Biochemist: The target is the resolvase of Clostridium perfringens: MKNSTNLINKNPERYAAIYARVSSPKENNSINAQIALGNEKALEKNLLVYNSYTDRISGLSTSPEERSGFKKLLLDAKAGCFKTLIIYRLDRLVRNYEDWKQTERLLDSLGIKLLFSDSSQQLPIDSPQSEFLNNITVMLAELEP

The starting antibody Fv, with heavy (HC) and light (LC) chains each numbered sequentially, is: VH: QVQLQESGPGLVKPSETLSLTCTVSGFSISYQYLHWVRQAPGKGLEWLGVIYTKGSTKYNTPFTSRLTISVDTSKNQFSLKLSSVTAADTAVYYCARSDGPGFDHWGQGTLVTVSS VL: EIVLTQSPDFQSVTPKEKVTITCRASQSIGNFLHWYQQKPDQSPKLLIKHASELVSGIPSRFSGSGSGTDFTLTINSLEAEDAATYYCQQVNPYLSTFGQGTKLEIK

Folding the sequences together gives this model.
């Protein structure tokens, strides 16, 4: 592995990655829609898109770190290619609260800020811990096609 | 399923305006980076410019005075106009989409010949 | 203004051999370098993005390496269908330039 001082992007704070996921290969339109909304969020925040990363696998069957698209995203994040991750909704990234805790720690250690391209979703910051857990659980309970 | 297709006149007279349209299908042109690239016969690729859906454009420096790229979201199309053409503007013109890193989808290209 | 210079301009190659094509940028571009293949009378086809990321559906005999100013496209065990012109491209952040091209022909 190259030394972290050999950053391949000198301005990672200006860049975002878009992650999109569907559970079925036939849902290409859903991937395209997630990417389009991600590009909209990036433009709204004055961010450039470094790359889009996709997986066509159920969030219920694999943890995020085991998905090939998300693994590549993490490698590029560790290389300093971007500092913002854009996803449609939380259930595109994680399957449950335990996955969220692990993923949140990982993103935090890399200095990666998480944004949602669905304008109706946001993390419940400043909430009491018991309410925070419940809110995350509700966000993850949404039905996936 | 993503498809781009160039259309427009194949012959343009010198000093007139070259006008092309790219029709896209399989995705909405909203919030996409949409490019024009050309290739003179036997020559390499030359990037012309890019447009976002809100009309923000960037043009390659030699073309800033002659080139206009525009979008019509209702028709899922974007267009190129190049004014004051000469024989040097004879080329195959491509439209393309980028999803950040590179141009992942291209049209078939259309030859435009500038001749009297 | 970033200039990309490819080498060689032309190469006649034997099937099954390893081929390397280089691209040099006039100033550092990190890994914002992409490679395309163009066959006669066809549109360019994206092969490699960000210097080394192989695009889905591209044969594994293609690979890319480099960062900064020096980049390499490698074709391991050349196939007859790889006869084409190859271009490198830089994008920064939306402005783009292409290298002059490298034409590969099969002996």
């Amino acid at each position: 592995m190259k030394n972290s001082t050999n950053l391949i992007n000198k301005n990672p704070e200006r860049y975002a990655a878009i992650y999109a996921r569907v559970s079925s290969p036939k849902e290409n339109n859903s991937i395209n829609a997630q990417i389009a909304l991600g590009n909209e969020k990036a433009l709204e925040k004055n961010l450039l898109v470094y790359n889009s990363y996709t997986d066509r696998i159920s969030g219920l069957s694999t943890s995020p770190e085991e998905r090939s698209g998300f693994k590549k995203l993490l490698l590029d994040a560790k290389a300093g290619c971007f500092k913002t991750l854009i996803i449609y909704r939380l259930d595109r990234l994680v399957r449950n609260y335990e996955d969220w805790k692990q993923t949140e720690r990982l993103l935090d250690s890399l200095g990666i800020k998480l944004l949602f391209s669905d304008s109706s979703q946001q993390l419940p910051i400043d909430s009491p811990q018991s309410e925070f857990l419940n809110n995350i659980t509700v966000m993850l309970a949404e039905l996936e096609p | 399923q993503v498809q781009l297709q160039e259309s427009g006149p194949g012959l343009v007279k010198p000093s007139e305006t070259l006008s092309l349209t790219c029709t896209v299908s399989g995705f909405s042109i909203s919030y996409q980076y949409l490019h024009w690239v050309r290739q003179a016969p036997g020559k390499g690729l030359e990037w012309l410019g890019v447009i976002y859906t809100k009309g923000s454009t960037k043009y390659n420096t030699p073309f800033t005075s002659r080139l206009t790229i525009s979008v019509d979201t209702s028709k899922n199309q974007f267009s190129l106009k190049l004014s004051s053409v000469t024989a040097a503007d004879t080329a195959v013109y491509y439209c393309a989409r980028s999803d950040g890193p590179g141009f992942d989808h291209w049209g078939q290209g259309t030859l435009v010949t500038v001749s009297s | 203004e970033i200039v990309l210079t490819q080498s060689p301009d032309f190469q006649s190659v034997t099937p099954k051999e390893k081929v390397t094509i280089t691209c040099r940028a006039s100033q550092s571009i990190g890994n914002f370098l992409h490679w395309y293949q163009q066959k006669p009378d066809q549109s360019p086809k994206l092969l490699i993005k960000h210097a080394s990321e192989l695009v889905s559906g591209i044969p594994s005999r293609f690979s890319g390496s480099g960062s900064g100013t020096d980049f390499t496209l490698t074709i391991n065990s050349l196939e007859a269908e790889d006869a084409a012109t190859y271009y490198c491209q830089q994008v920064n952040p939306y402005l783009s330039t292409f290298g002059q091209g490298t034409k590969l022909e099969i002996k």

Structures and outcomes here are computed, not measured, with binding judged by how a structure prediction model scores each mutant's interface.

What happens with lysine in place of HC Gly26, leucine in place of HC Tyr52 and aspartate in place of LC Glu53?

Structural biologist: HC Gly26 has no steady contact, HC Tyr52 rests against target Leu43, and LC Glu53 hydrogen-bonds to target Asn51 and touches Lys72, near Asp76. Predicted affinity decreases, so the starting design remains the baseline. The mutant has no reliable pose, though aspartate may be too short to keep that bond.

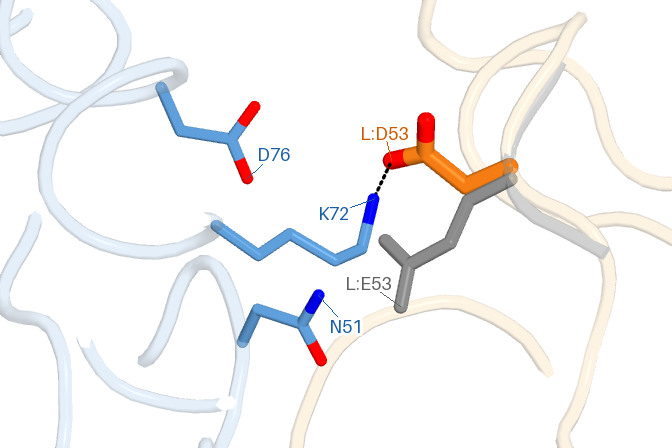
Aspartate in place of LC Glu53, old side chain gray and new orange, with target Asn51, Lys72 and Asp76 in blue. Dashes in these pictures mark polar contacts in a single prediction; the discussion ignores those that don't recur across predictions.

Biochemist: How about lysine in place of HC Ser30, phenylalanine in place of HC Gln32 and aspartate in place of LC Asn92?

Structural biologist: Only HC Gln32, in CDR-H1, reaches the target, grazing Ala36 and Asn39. This mutant is superior by the score and becomes the baseline. HC Phe32 lies against target Ile35 and Ala36, a nonpolar helical patch that probably suits a ring better than an amide. HC Lys30 brushes target Leu43, LC Asp92 finds no steady partner, and LC Glu53 gains a salt bridge to target Lys72. No single mutation can take the credit.

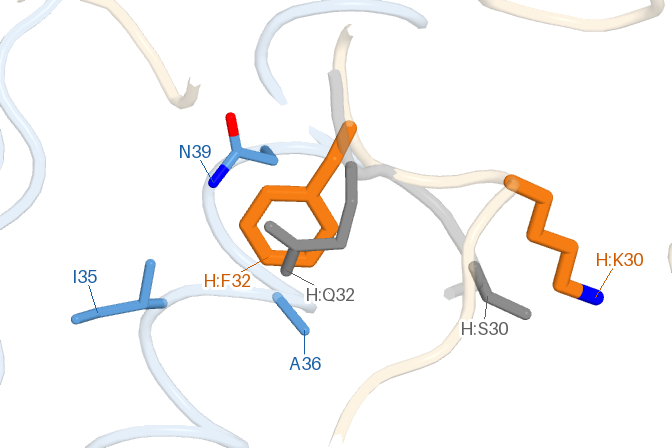
Phenylalanine in place of HC Gln32 and lysine in place of HC Ser30, with target Ile35, Ala36 and Asn39.

Biochemist: And serine in place of HC Thr53, threonine in place of HC Gly100 and valine in place of LC Phe32?

Structural biologist: HC Thr53 contacts target Leu43, HC Gly100 skims target Val49 and Tyr50, and LC Phe32 covers target Asn9, Tyr15 and Tyr50. Computed binding goes down sharply. HC Thr100 meets target Val49, but LC Val32 hardly reaches target Tyr15, suggesting that valine is too small for this aromatic patch.

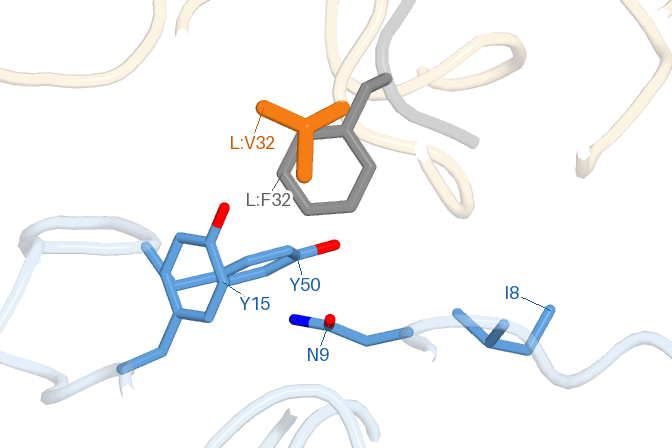
Valine in place of LC Phe32, with target Asn9, Tyr15 and Tyr50.

Biochemist: What of glutamine in place of HC Pro101 and leucine in place of LC Asn31?

Structural biologist: The proline, in CDR-H3, sits against target Asn51. The asparagine, in CDR-L1, touches target Ile8 and hydrogen-bonds to Tyr50. By the model, this mutant is much less likely to bind. Its pose is uncertain, but leucine's side chain cannot make that bond, and losing proline may loosen CDR-H3.

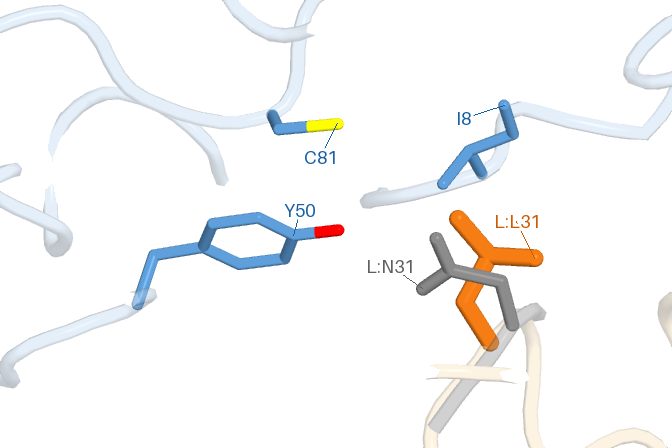
Leucine in place of LC Asn31, overlaid on the baseline pose, with target Ile8 and Tyr50.

Biochemist: What about glutamate in place of HC Phe32 and alanine in place of HC Gly100?

Structural biologist: The ring rests on target Ile35 and Ala36, while the glycine grazes target Val49 and Tyr50. The pair is expected to hurt greatly. No dependable pose emerges, though a charge would plausibly suit that nonpolar patch poorly.

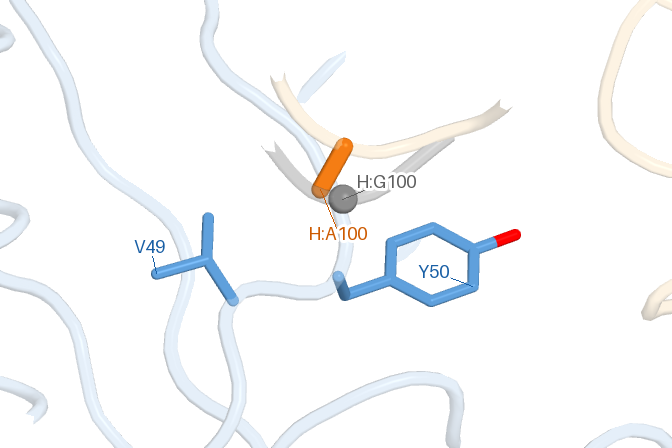
Alanine in place of HC Gly100, with target Val49 and Tyr50.

Biochemist: And tyrosine in place of HC Asp99, with histidine in place of LC Lys49?

Structural biologist: The aspartate lightly touches target Ile35, Asn39, Val49 and Ser52, and the framework lysine hydrogen-bonds to target Asn51. The mutant is inferior by the score. HC Tyr99 settles against target Ile35 and Ser52, but LC positions 49 and 53 both lose their hydrogen bonds to target Asn51, which may outweigh the added packing.

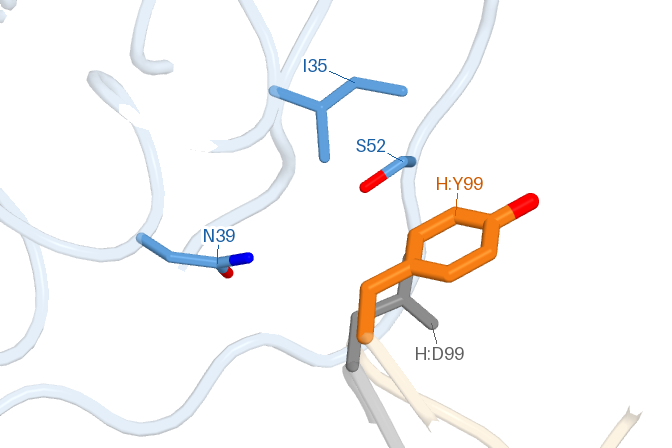
Tyrosine in place of HC Asp99, with target Ile35, Asn39 and Ser52.

Biochemist: How do leucine in place of HC Tyr33, glycine in place of HC Asp99 and arginine in place of LC Gly30 fare?

Structural biologist: HC Tyr33 leans on target Leu43, HC Asp99 makes those light contacts, and LC Gly30 brushes target Ile8. Predicted affinity decreases steeply. Without a trustworthy pose, contacts cannot say why.

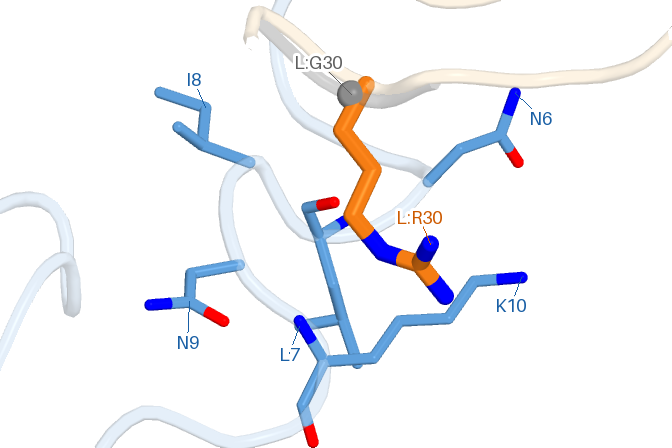
Arginine in place of LC Gly30, overlaid on the baseline pose, with target Asn6 through Lys10.

Biochemist: What comes of histidine in place of HC Tyr31, leucine in place of HC Gly100 and methionine in place of LC Asn31?

Structural biologist: HC Tyr31 lies on target Ala36 and Glu40, HC Gly100 skims target Val49 and Tyr50, and LC Asn31 bonds to that same tyrosine. Computed binding goes far down, and the pose is unresolved. The missing amide or crowding by leucine could contribute.

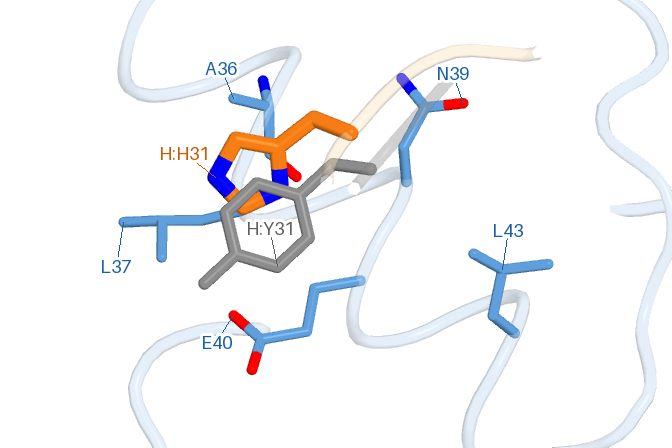
Histidine in place of HC Tyr31, overlaid on the baseline pose, with target Ala36 and Glu40.

Biochemist: And methionine in place of HC Gly100, tyrosine in place of LC Asn31 and leucine in place of LC Lys49?

Structural biologist: The glycine grazes target Val49 and Tyr50, and the LC residues hydrogen-bond to target Tyr50 and Asn51, respectively. This mutant is far inferior by the score. The model cannot place it confidently, perhaps because both bonding side chains are gone.

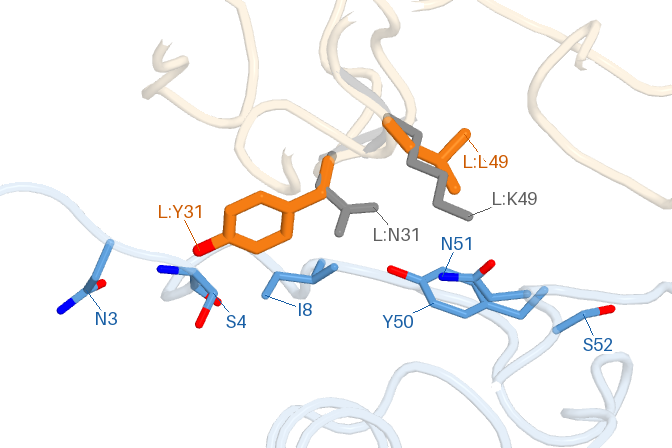
Tyrosine in place of LC Asn31 and leucine in place of LC Lys49, overlaid on the baseline pose, with target Tyr50 and Asn51.

Biochemist: What about serine in place of HC Asp99, and methionine in place of both LC Gly30 and LC Tyr94?

Structural biologist: The aspartate and glycine make only glancing contacts, while the tyrosine, in CDR-L3, presses on target Leu48. Binding becomes much less likely, by the model. Losing that ring may matter, but there is no firm pose to explain it.

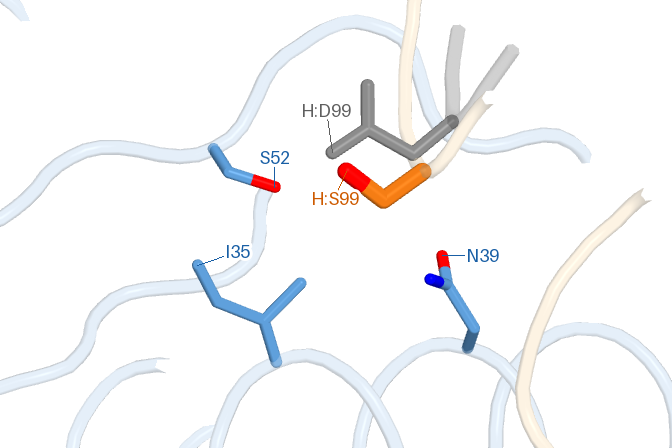
Serine in place of HC Asp99, with target Ile35, Asn39 and Ser52.

Biochemist: And leucine in place of HC Tyr33, with threonine in place of HC Gly100?

Structural biologist: The tyrosine rests on target Leu43, and the glycine brushes target Val49 and Tyr50. Predicted affinity increases greatly, making this the baseline. The pose shifts: HC Leu33 meets target Asn39, HC Thr100 grazes target Asn51 and Ser52, and HC Tyr31 moves along the target helix to Asn29, Asn32 and Ala33. The pair may let the antibody seat more snugly. Each mutation appears earlier in an inferior mutant, so its partners evidently matter.

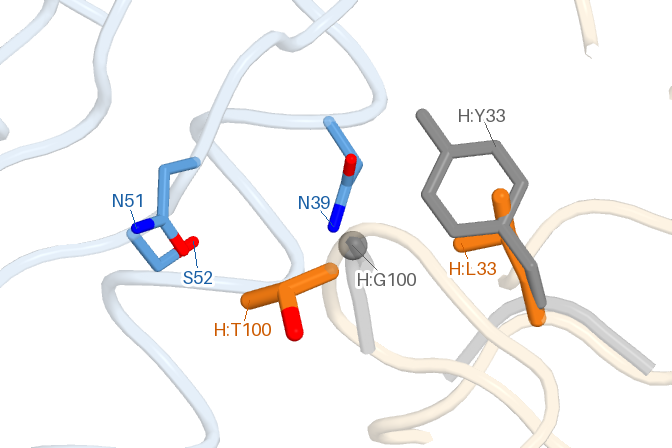
Leucine in place of HC Tyr33 and threonine in place of HC Gly100, the old binder overlaid on the new pose, with target Asn39, Asn51 and Ser52.

Biochemist: What of leucine in place of both HC Ser56 and LC His50, with methionine in place of LC Phe32?

Structural biologist: HC Ser56 skims target Leu43, and LC Phe32 covers target Tyr15 and Tyr50. LC His50 lies against target Tyr50 and Asn51, hydrogen-bonding to the former's backbone. These mutations are expected to hurt badly. The LC replacements keep their packing partners and HC Leu56 sits on target Leu43, but the backbone bond disappears, as does one between LC Asp92 and target Tyr15. Nonpolar contact seemingly cannot replace them.

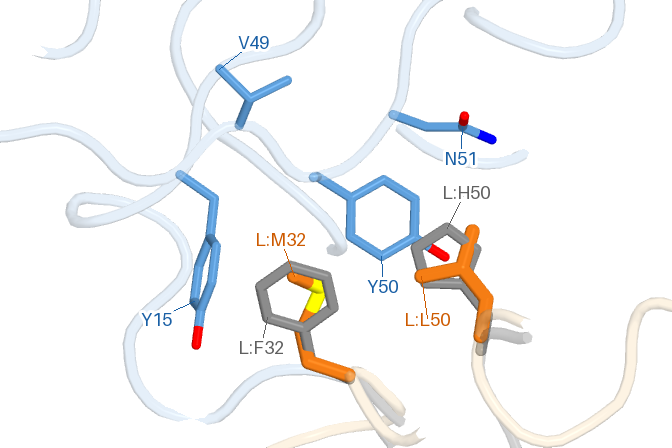
Methionine in place of LC Phe32 and leucine in place of LC His50, with target Tyr15, Tyr50 and Asn51.

Biochemist: How about asparagine in place of HC Leu33, glutamate in place of HC Lys54 and isoleucine in place of LC Asp92?

Structural biologist: HC Leu33 touches target Asn39, and HC Lys54 lies against target Glu40, with a backbone hydrogen bond to it. LC Asp92 now forms a salt bridge with target Arg14, bonds to Tyr15 and contacts Leu48. Computed binding goes down steeply. No reliable pose results, but isoleucine cannot form the bridge, and glutamate may repel target Glu40.

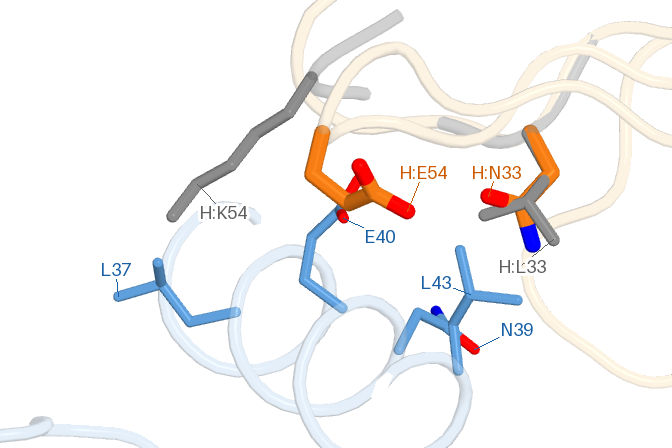
Glutamate in place of HC Lys54 and asparagine in place of HC Leu33, overlaid on the baseline pose, with target Asn39 and Glu40.

Biochemist: And threonine in place of HC Ser56, with histidine in place of LC Tyr94?

Structural biologist: The serine grazes target Leu43. The tyrosine rests on target Asn46 and Leu48, bonding to the Asn46 backbone. Predicted affinity is about unchanged, so the baseline stays. HC Thr56 sits more firmly on target Leu43 while LC His94 only brushes target Asn46, so gain and loss may cancel.

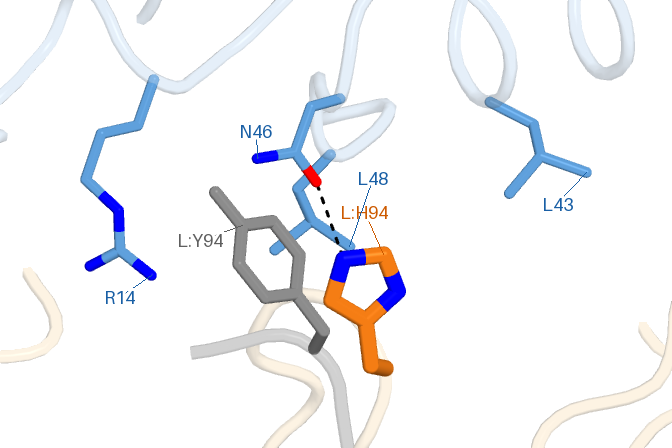
Histidine in place of LC Tyr94, with target Asn46 and Leu48.

Biochemist: What about aspartate in place of HC Tyr31 and serine in place of HC Thr53?

Structural biologist: The tyrosine spans target Asn29, Asn32 and Ala33. The threonine, in CDR-H2, touches target Ala36 and hydrogen-bonds to Glu40. By the score, the mutant is far inferior. HC Asp31 keeps only target Asn32, and HC Ser53 retains the bonds but loses target Ala36, so thinner packing along the helix is the likely cost.

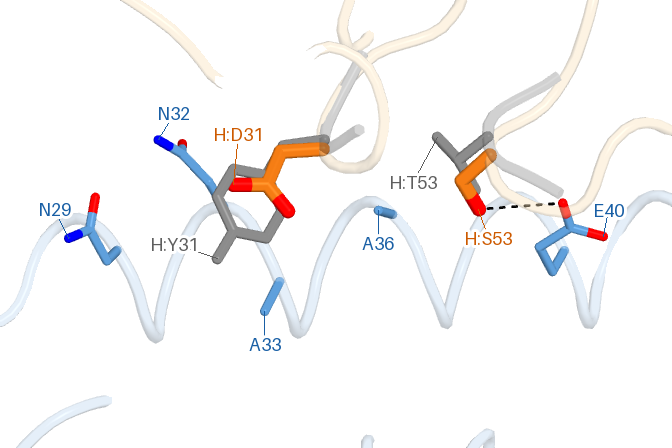
Aspartate in place of HC Tyr31 and serine in place of HC Thr53, with target Asn29, Asn32, Ala33, Ala36 and Glu40.

Biochemist: Which design comes out best?

Structural biologist: The one carrying HC Lys30, Phe32, Leu33 and Thr100, plus LC Asp92. It is far superior to the start by the score, with a moderately confident predicted interface: VH: QVQLQESGPGLVKPSETLSLTCTVSGFSIKYFLLHWVRQAPGKGLEWLGVIYTKGSTKYNTPFTSRLTISVDTSKNQFSLKLSSVTAADTAVYYCARSDTPGFDHWGQGTLVTVSS VL: EIVLTQSPDFQSVTPKEKVTITCRASQSIGNFLHWYQQKPDQSPKLLIKHASELVSGIPSRFSGSGSGTDFTLTINSLEAEDAATYYCQQVDPYLSTFGQGTKLEIK

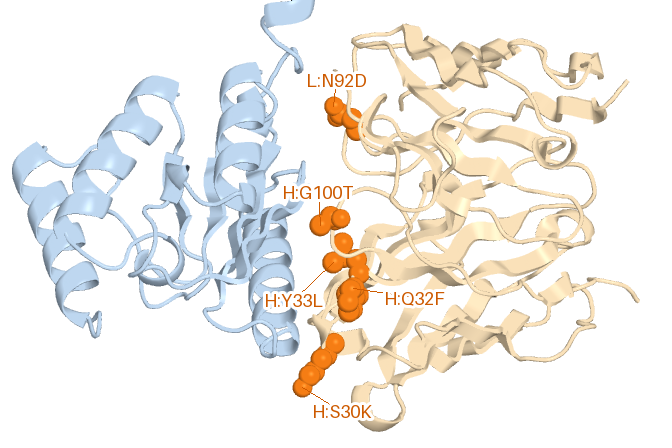
The final complex, target pale blue and binder pale orange, with side chains that differ from the start as orange spheres.

Biochemist: So what does this target want from a binder?

Structural biologist: Along the target helix from Asn29 to Leu43, the predictions favor aromatic HC Tyr31 and Phe32, HC Leu33 paired with Thr100, and HC Thr53 and Lys54 beside target Glu40. Around target Tyr15, Tyr50 and Asn51, they favor the ring of LC Phe32 and hydrogen bonds from LC Asn31 and His50. Acidic LC Glu53 and Asp92 complement target Lys72 and Arg14. They disfavor acids at HC 31, 32 or 54, and nonpolar replacements for the LC hydrogen-bonding residues. Because the mutations come in groups, each single-position preference remains an inference.